The target is an alkyl hydroperoxide reductase subunit C/thiol-specific antioxidant domain-containing protein from unclassified Armatimonadota: MRVIGVLIGSVFAYLTYNVVTLANTRGKVDPSLDFSKPRHPVTAEMAEEVKKLNLKTAKLFKLPDARGKVTNIGGAGPKPQFIYSVKKGCPCSFDAEPLMHALYKHFDGKIEFVAVTDADQKDALKWESDLRVPYSVVSNPKVEVMQEYQFPASVYCHLVDTRGVIVKRWAGYSRSYLAEMNAEMAKLLKQPVRPFDSLYAPEANTSGCSYEGYKPEFVTPN

The starting binder is a 119-residue nanobody: QVQLQESGGGLVQAGGSLRLSCAASGIDSIIFPMAWYRQTPGKQRERIAIIRFGGNIDYVDSVKGRFTISRDDAKNTMYLQMNSLIPEDTAVYYCNLLALVGDDPVTFWGRGTQVTVSS

The site combines the target's helical residues Asp95, Pro98, His101, Ala102 and Lys105 with loops carrying Arg132 and Tyr200. The nanobody meets it with all three binding loops, CDR1 to CDR3. Numbering runs sequentially along each chain, not by an antibody scheme. Every structure and binding change here is a computational prediction, not a laboratory measurement. Substitutions are always in the binder, and each round builds on the current lead, initially the starting design.

Round 1 changes proline 33 to glycine in CDR1, where the proline rests against target Tyr200. When this substitution is introduced, the predicted complex is much tighter, and the variant becomes the current lead. The binder shifts: its Gly33 and Asn96 gain backbone hydrogen bonds to that tyrosine, and its Ala35 packs against it. Removing the proline ring frees a backbone NH and probably makes room for a closer fit.

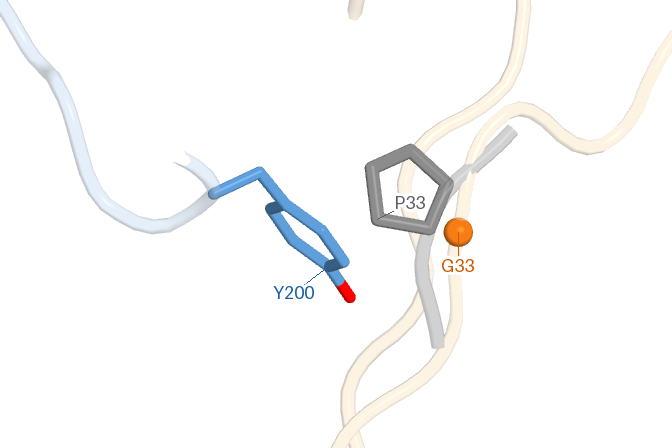
Proline 33 to glycine beside target Tyr200, with old side chains gray, new ones orange and target residues blue. Dashes in these pictures mark polar contacts in a single prediction; a bond that most other predictions lack is treated as absent in the text.

Round 2 changes tyrosine 59 to histidine, at a CDR2 position without lasting target contact. Under this substitution, predicted affinity holds about steady, and the current lead stays. The histidine is equally unengaged, which may explain the indifference. A new salt bridge from binder Asp73 to target Arg26 brings no evident net gain.

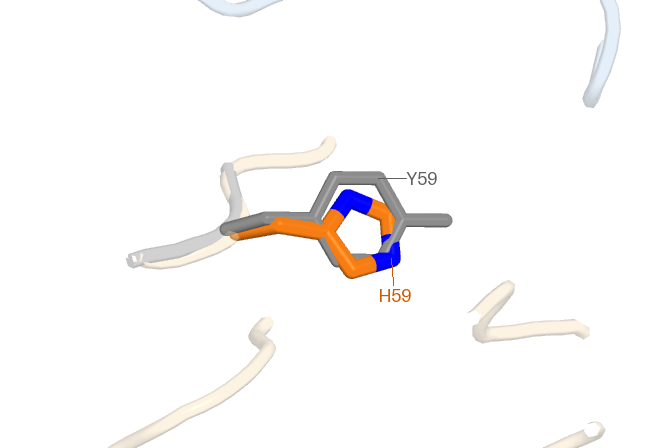
Tyrosine 59 to histidine, with no target residue near enough to draw.

Round 3 changes serine 29 to tryptophan in CDR1, where the serine grazes target Arg132. Note that this is expected to weaken the complex greatly. The tryptophan finds no stable partner, and the binder moves, bringing its Leu100 against target His101. The bulky ring may disturb CDR1, but the contacts do not explain so large a loss.

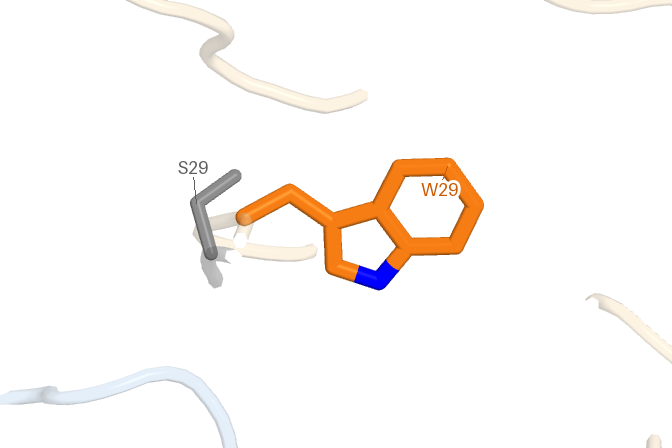
Serine 29 to tryptophan, with no target residue within drawing range.

Round 4 changes phenylalanine 32 to valine, replacing a CDR1 ring that lies against target Pro98. The predicted verdict is sharply reduced binding. Valine still reaches that proline, but binder Ile30, Leu98 and Leu100 lose their packing on target Leu131, Pro98 and Arg132, respectively. The larger ring probably holds its neighbors in place against the target.

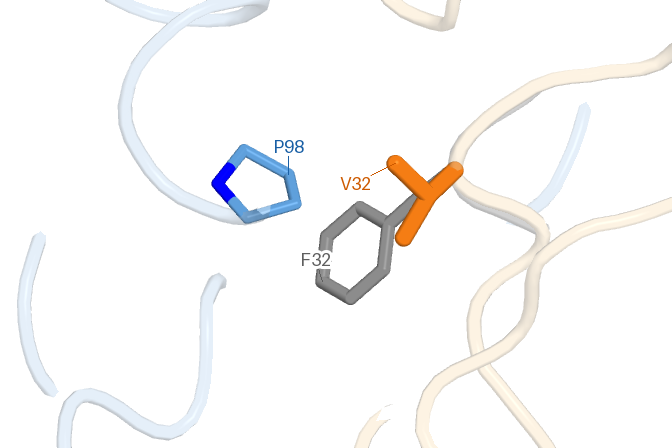
Phenylalanine 32 to valine beside target Pro98.

Round 5 changes isoleucine 31 to leucine, at a CDR1 position with no persistent target contact. If tested, it should come out roughly level with the current lead, which is retained. Leucine also finds no partner, so the similar side chains seem interchangeable, although binder Leu98 slips off target Pro98.

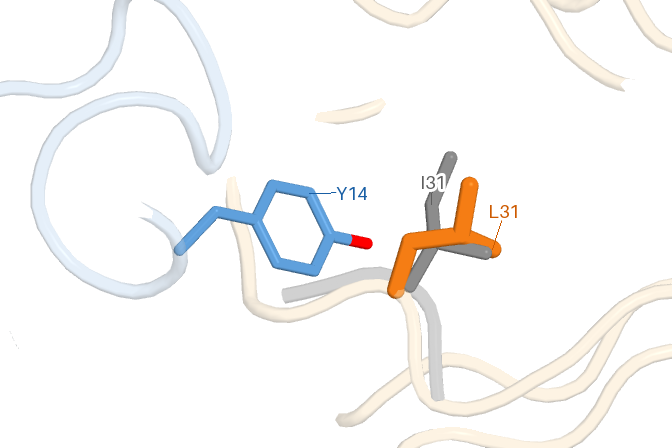
Isoleucine 31 to leucine, shown with target Tyr14.

Round 6 changes phenylalanine 53 to tyrosine in CDR2, where the ring touches target Phe94 and Leu131. The thing to know is that this strengthens the modelled interaction, making it the current lead. The tyrosine lies against target Val29, while binder Ile30 and Phe32 pick up target Phe94, and Phe32 also reaches target Leu131. Binder Gly33 loses its hydrogen bond to target Tyr200, and binder Arg52 and Asn56 lose contacts with target Asp95. The hydroxyl may favor a new ring position, letting CDR1 cover the hydrophobic patch.

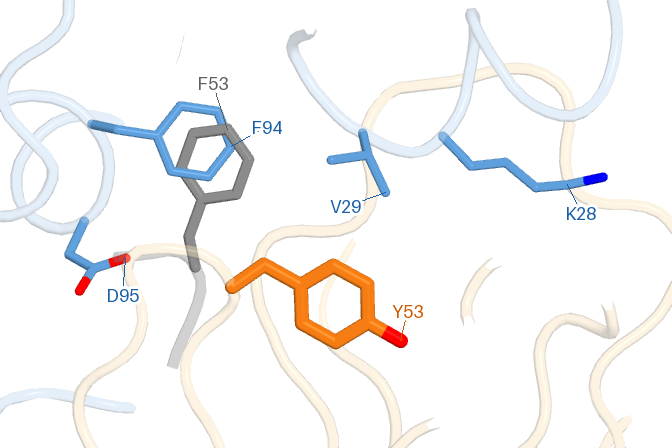
Phenylalanine 53 to tyrosine among target Lys28, Val29, Phe94 and Asp95.

Round 7 changes glycine 54 to serine and isoleucine 57 to threonine, both in CDR2. The glycine has a backbone hydrogen bond to target Asp95, while the isoleucine has no regular partner. When the pair is introduced, the predicted complex is tighter, and both substitutions join the current lead. Ser54 keeps the backbone bond, adds a hydrogen bond to the same aspartate and touches target Pro91. Thr57 makes a backbone hydrogen bond to target Arg39, and binder Asp28 gains a salt bridge to target Arg132. A small hydroxyl plausibly suits the aspartate's carboxylate, but neither substitution can be credited alone.

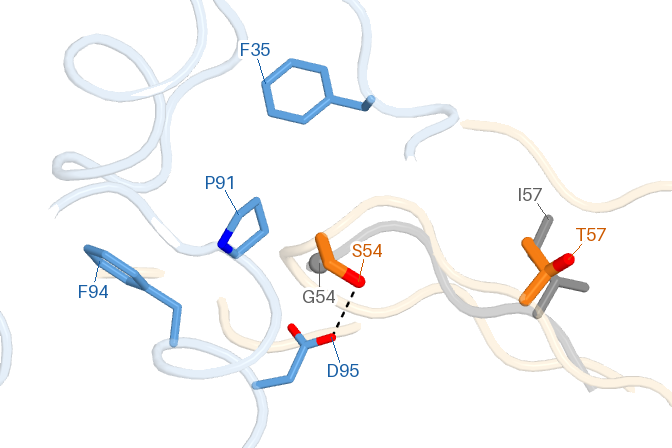
Glycine 54 to serine and isoleucine 57 to threonine, with target Phe35, Pro91, Phe94 and Asp95.

Round 8 changes leucine 100 to threonine in CDR3, where the leucine leans on target Arg132. Under this substitution, computed affinity goes down. Threonine still touches the arginine, but binder Asp28 loses its salt bridge and backbone hydrogen bond to it. Leucine's longer nonpolar side chain may help position the arginine for that pairing.

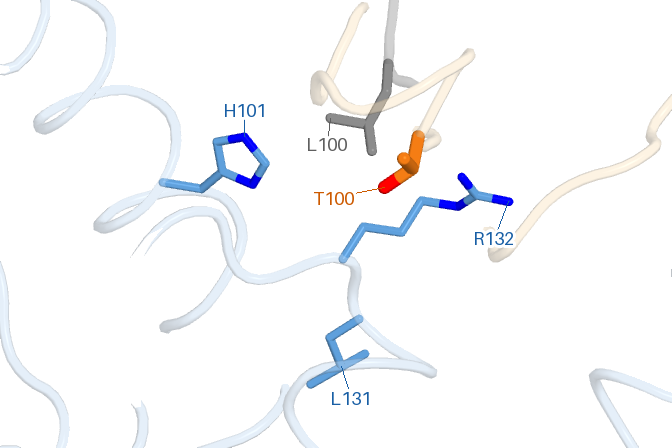
Leucine 100 to threonine near target His101, Leu131 and Arg132.

Round 9 changes aspartate 28 to arginine, replacing the CDR1 partner in those same bonds to target Arg132. This is expected to weaken the complex. The new arginine only brushes its target counterpart, and binder Thr57 loses its bond to target Arg39. Trading an attractive charge pair for like charges is the likely cause.

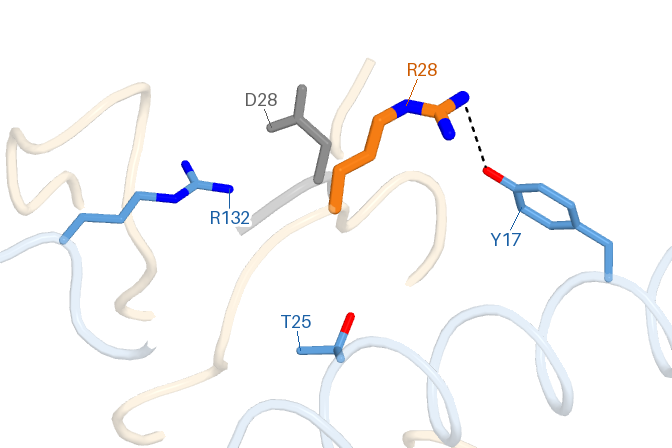
Aspartate 28 to arginine, with target Tyr17, Thr25 and Arg132.

Round 10 changes aspartate 104 to asparagine and proline 105 to aspartate in CDR3. The original aspartate forms a salt bridge with target Lys105, and the proline nestles against target Pro98, His101 and Ala102. The computed verdict is reduced binding. Binder Asn104 offers the lysine only a hydrogen bond, and binder Asp105 retains only target Pro98. Binder Asp28 also releases target Arg132, though binder Arg47 gains a salt bridge to target Glu203. Lost charge pairing and lost nonpolar packing could both contribute.

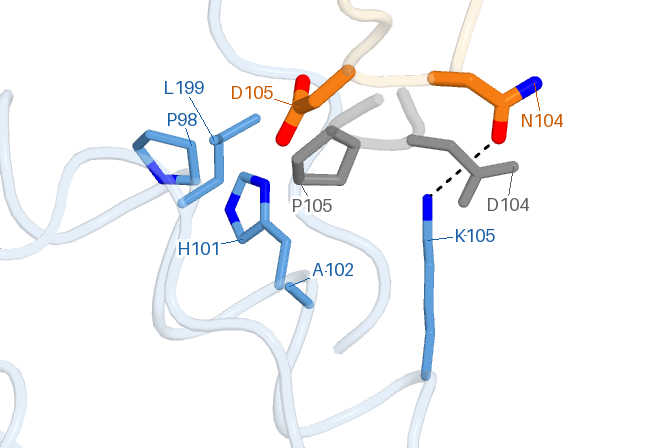
Aspartate 104 to asparagine and proline 105 to aspartate, with target Pro98, His101, Ala102 and Lys105.

Round 11 changes alanine 35 to phenylalanine, where the alanine sits against target Tyr200. If tested, it should come out far behind the current lead. The new ring hardly reaches the tyrosine, and the binder shifts, losing CDR2 contacts with target Pro202, Asp95 and Arg39. The space probably fits a methyl group but not a ring.

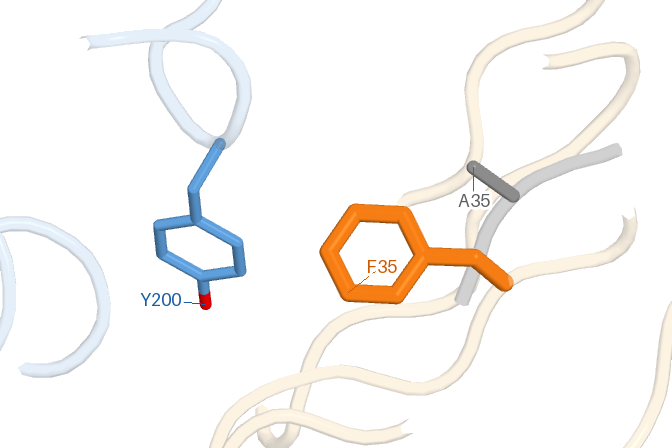
Alanine 35 to phenylalanine beside target Tyr200.

Round 12 changes glycine 33 to lysine, where the glycine now only skims target Tyr200. The thing to know is that this greatly weakens the predicted interaction. No reliable binding arrangement emerges, so the new contacts are unknown. Since glycine outperforms both proline and lysine, limited room is a reasonable inference.

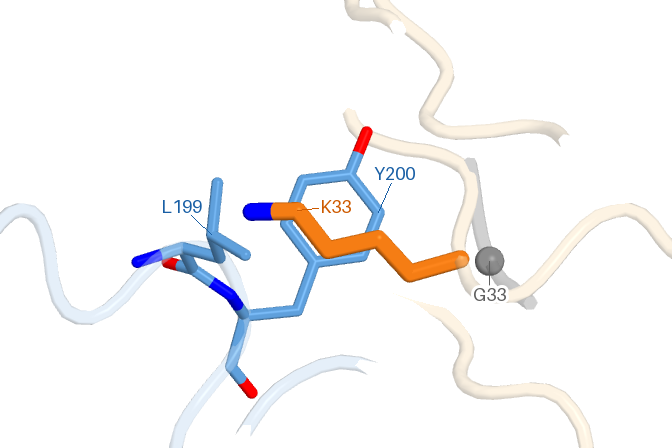
Glycine 33 to lysine, overlaid on the earlier design's pose, with target Leu199 and Tyr200.

Round 13 changes serine 54 to threonine, where the serine touches target Pro91 and hydrogen-bonds to target Asp95. When it is introduced, the modelled complex is about as tight, and the current lead keeps serine. Threonine preserves a hydrogen bond to the aspartate and spreads across target Pro91, Phe94 and Asp95. That packing may offset the backbone bonds lost by binder Tyr53 and Thr57.

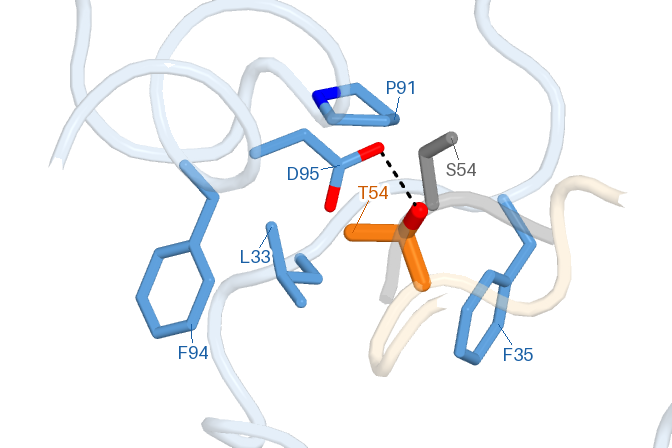
Serine 54 to threonine near target Pro91, Phe94 and Asp95.

Round 14 changes glycine 55 to valine and threonine 107 to alanine. The glycine lightly touches target Phe35, as the threonine does target Leu199 and Tyr200. Under the pair, predicted affinity goes down. Val55 packs against the phenylalanine and Ala107 has no lasting contact, while binder Ile30, Thr57 and Leu97 lose contacts with target Leu131, Arg39 and Tyr200, respectively. Either a stiffer CDR2 or a less supported CDR3 could be responsible.

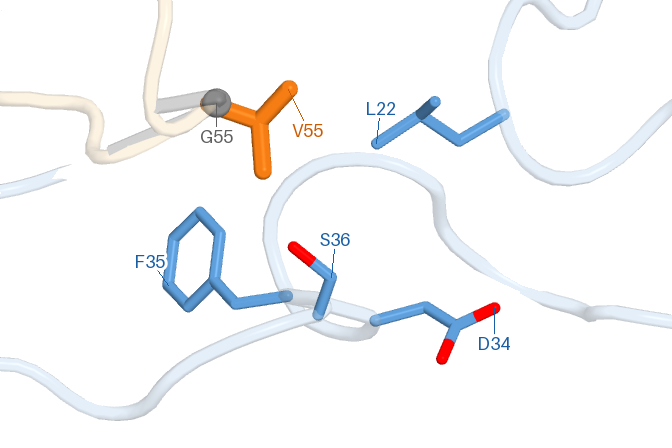
Glycine 55 to valine, with target Leu22, Asp34, Phe35 and Ser36.

Round 15 changes phenylalanine 32 to leucine and serine 54 to arginine. The ring covers target Pro98 and Leu131, and the serine engages target Pro91 and Asp95. Note that the pair is expected to weaken the complex severely. The binder adopts a different pose, with Leu32 keeping only target Pro98 and Arg54 lying on target Phe94 without bonding to the aspartate. Losing the ring echoes round 4, but arginine's bulk may matter too.

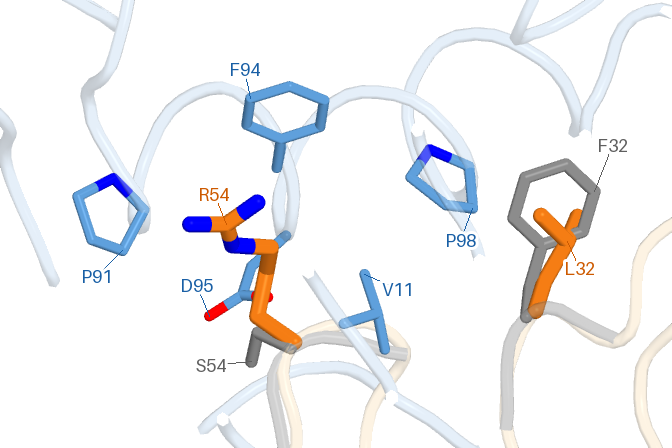
Phenylalanine 32 to leucine and serine 54 to arginine, with target Pro91, Phe94, Asp95 and Pro98.

Round 16 changes tyrosine 53 to phenylalanine, where the tyrosine now touches target Phe94 and makes a backbone hydrogen bond to target Asp95. If tested, it should come out behind the current lead. Phenylalanine returns to target Phe94 and Leu131, while binder Asp28 and Thr57 lose their bonds to target Arg132 and Arg39. As in round 6, the hydroxyl seems to act by influencing how the binder sits.

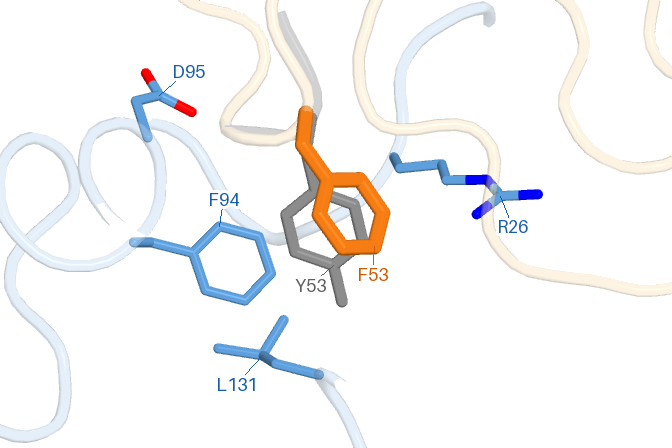
Tyrosine 53 to phenylalanine among target Arg26, Phe94, Asp95 and Leu131.

The best design comes from round 7 and is predicted to bind far better than the start, with a confidently modelled interface. It carries proline 33 to glycine, phenylalanine 53 to tyrosine, glycine 54 to serine and isoleucine 57 to threonine: QVQLQESGGGLVQAGGSLRLSCAASGIDSIIFGMAWYRQTPGKQRERIAIIRYSGNTDYVDSVKGRFTISRDDAKNTMYLQMNSLIPEDTAVYYCNLLALVGDDPVTFWGRGTQVTVSS

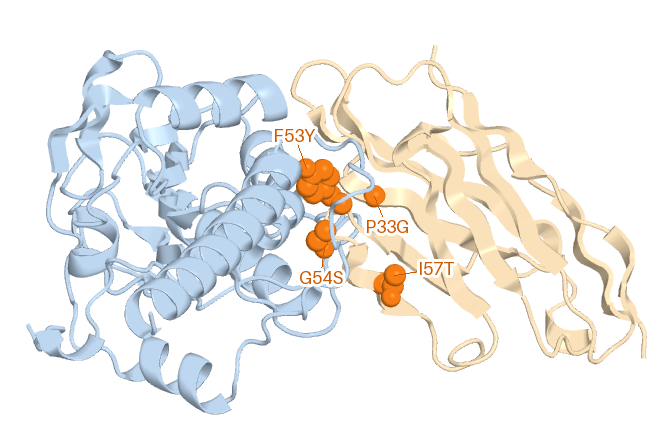
The final complex, with the target pale blue, the binder pale orange and side chains that differ from the start as orange spheres.

The predictions favor a binder that leaves room for target Tyr200, with small residues at 33 and 35 and with its Ile50, Asn96 and Leu98 around that tyrosine. The target's hydrophobic Phe94, Pro98 and Leu131 are best served by binder Ile30, an aromatic Phe32 and tyrosine at 53. A small hydroxyl side chain at 54, serine or threonine, suits target Asp95. The target's positive Arg132 and Lys105 pair with binder aspartates at 28, 103 and 104, alongside nonpolar packing from binder Leu100 and Pro105.

Binder positions 31 and 59 tolerate the modest substitutions tried. The predictions disfavor bulk at 29, 33 or 35, a smaller side chain at 32, a short polar one at 100 and positive charge at 28. Arginine at 54, valine at 55, asparagine at 104, aspartate at 105 and alanine at 107 also warrant caution, though each appears only in a paired substitution.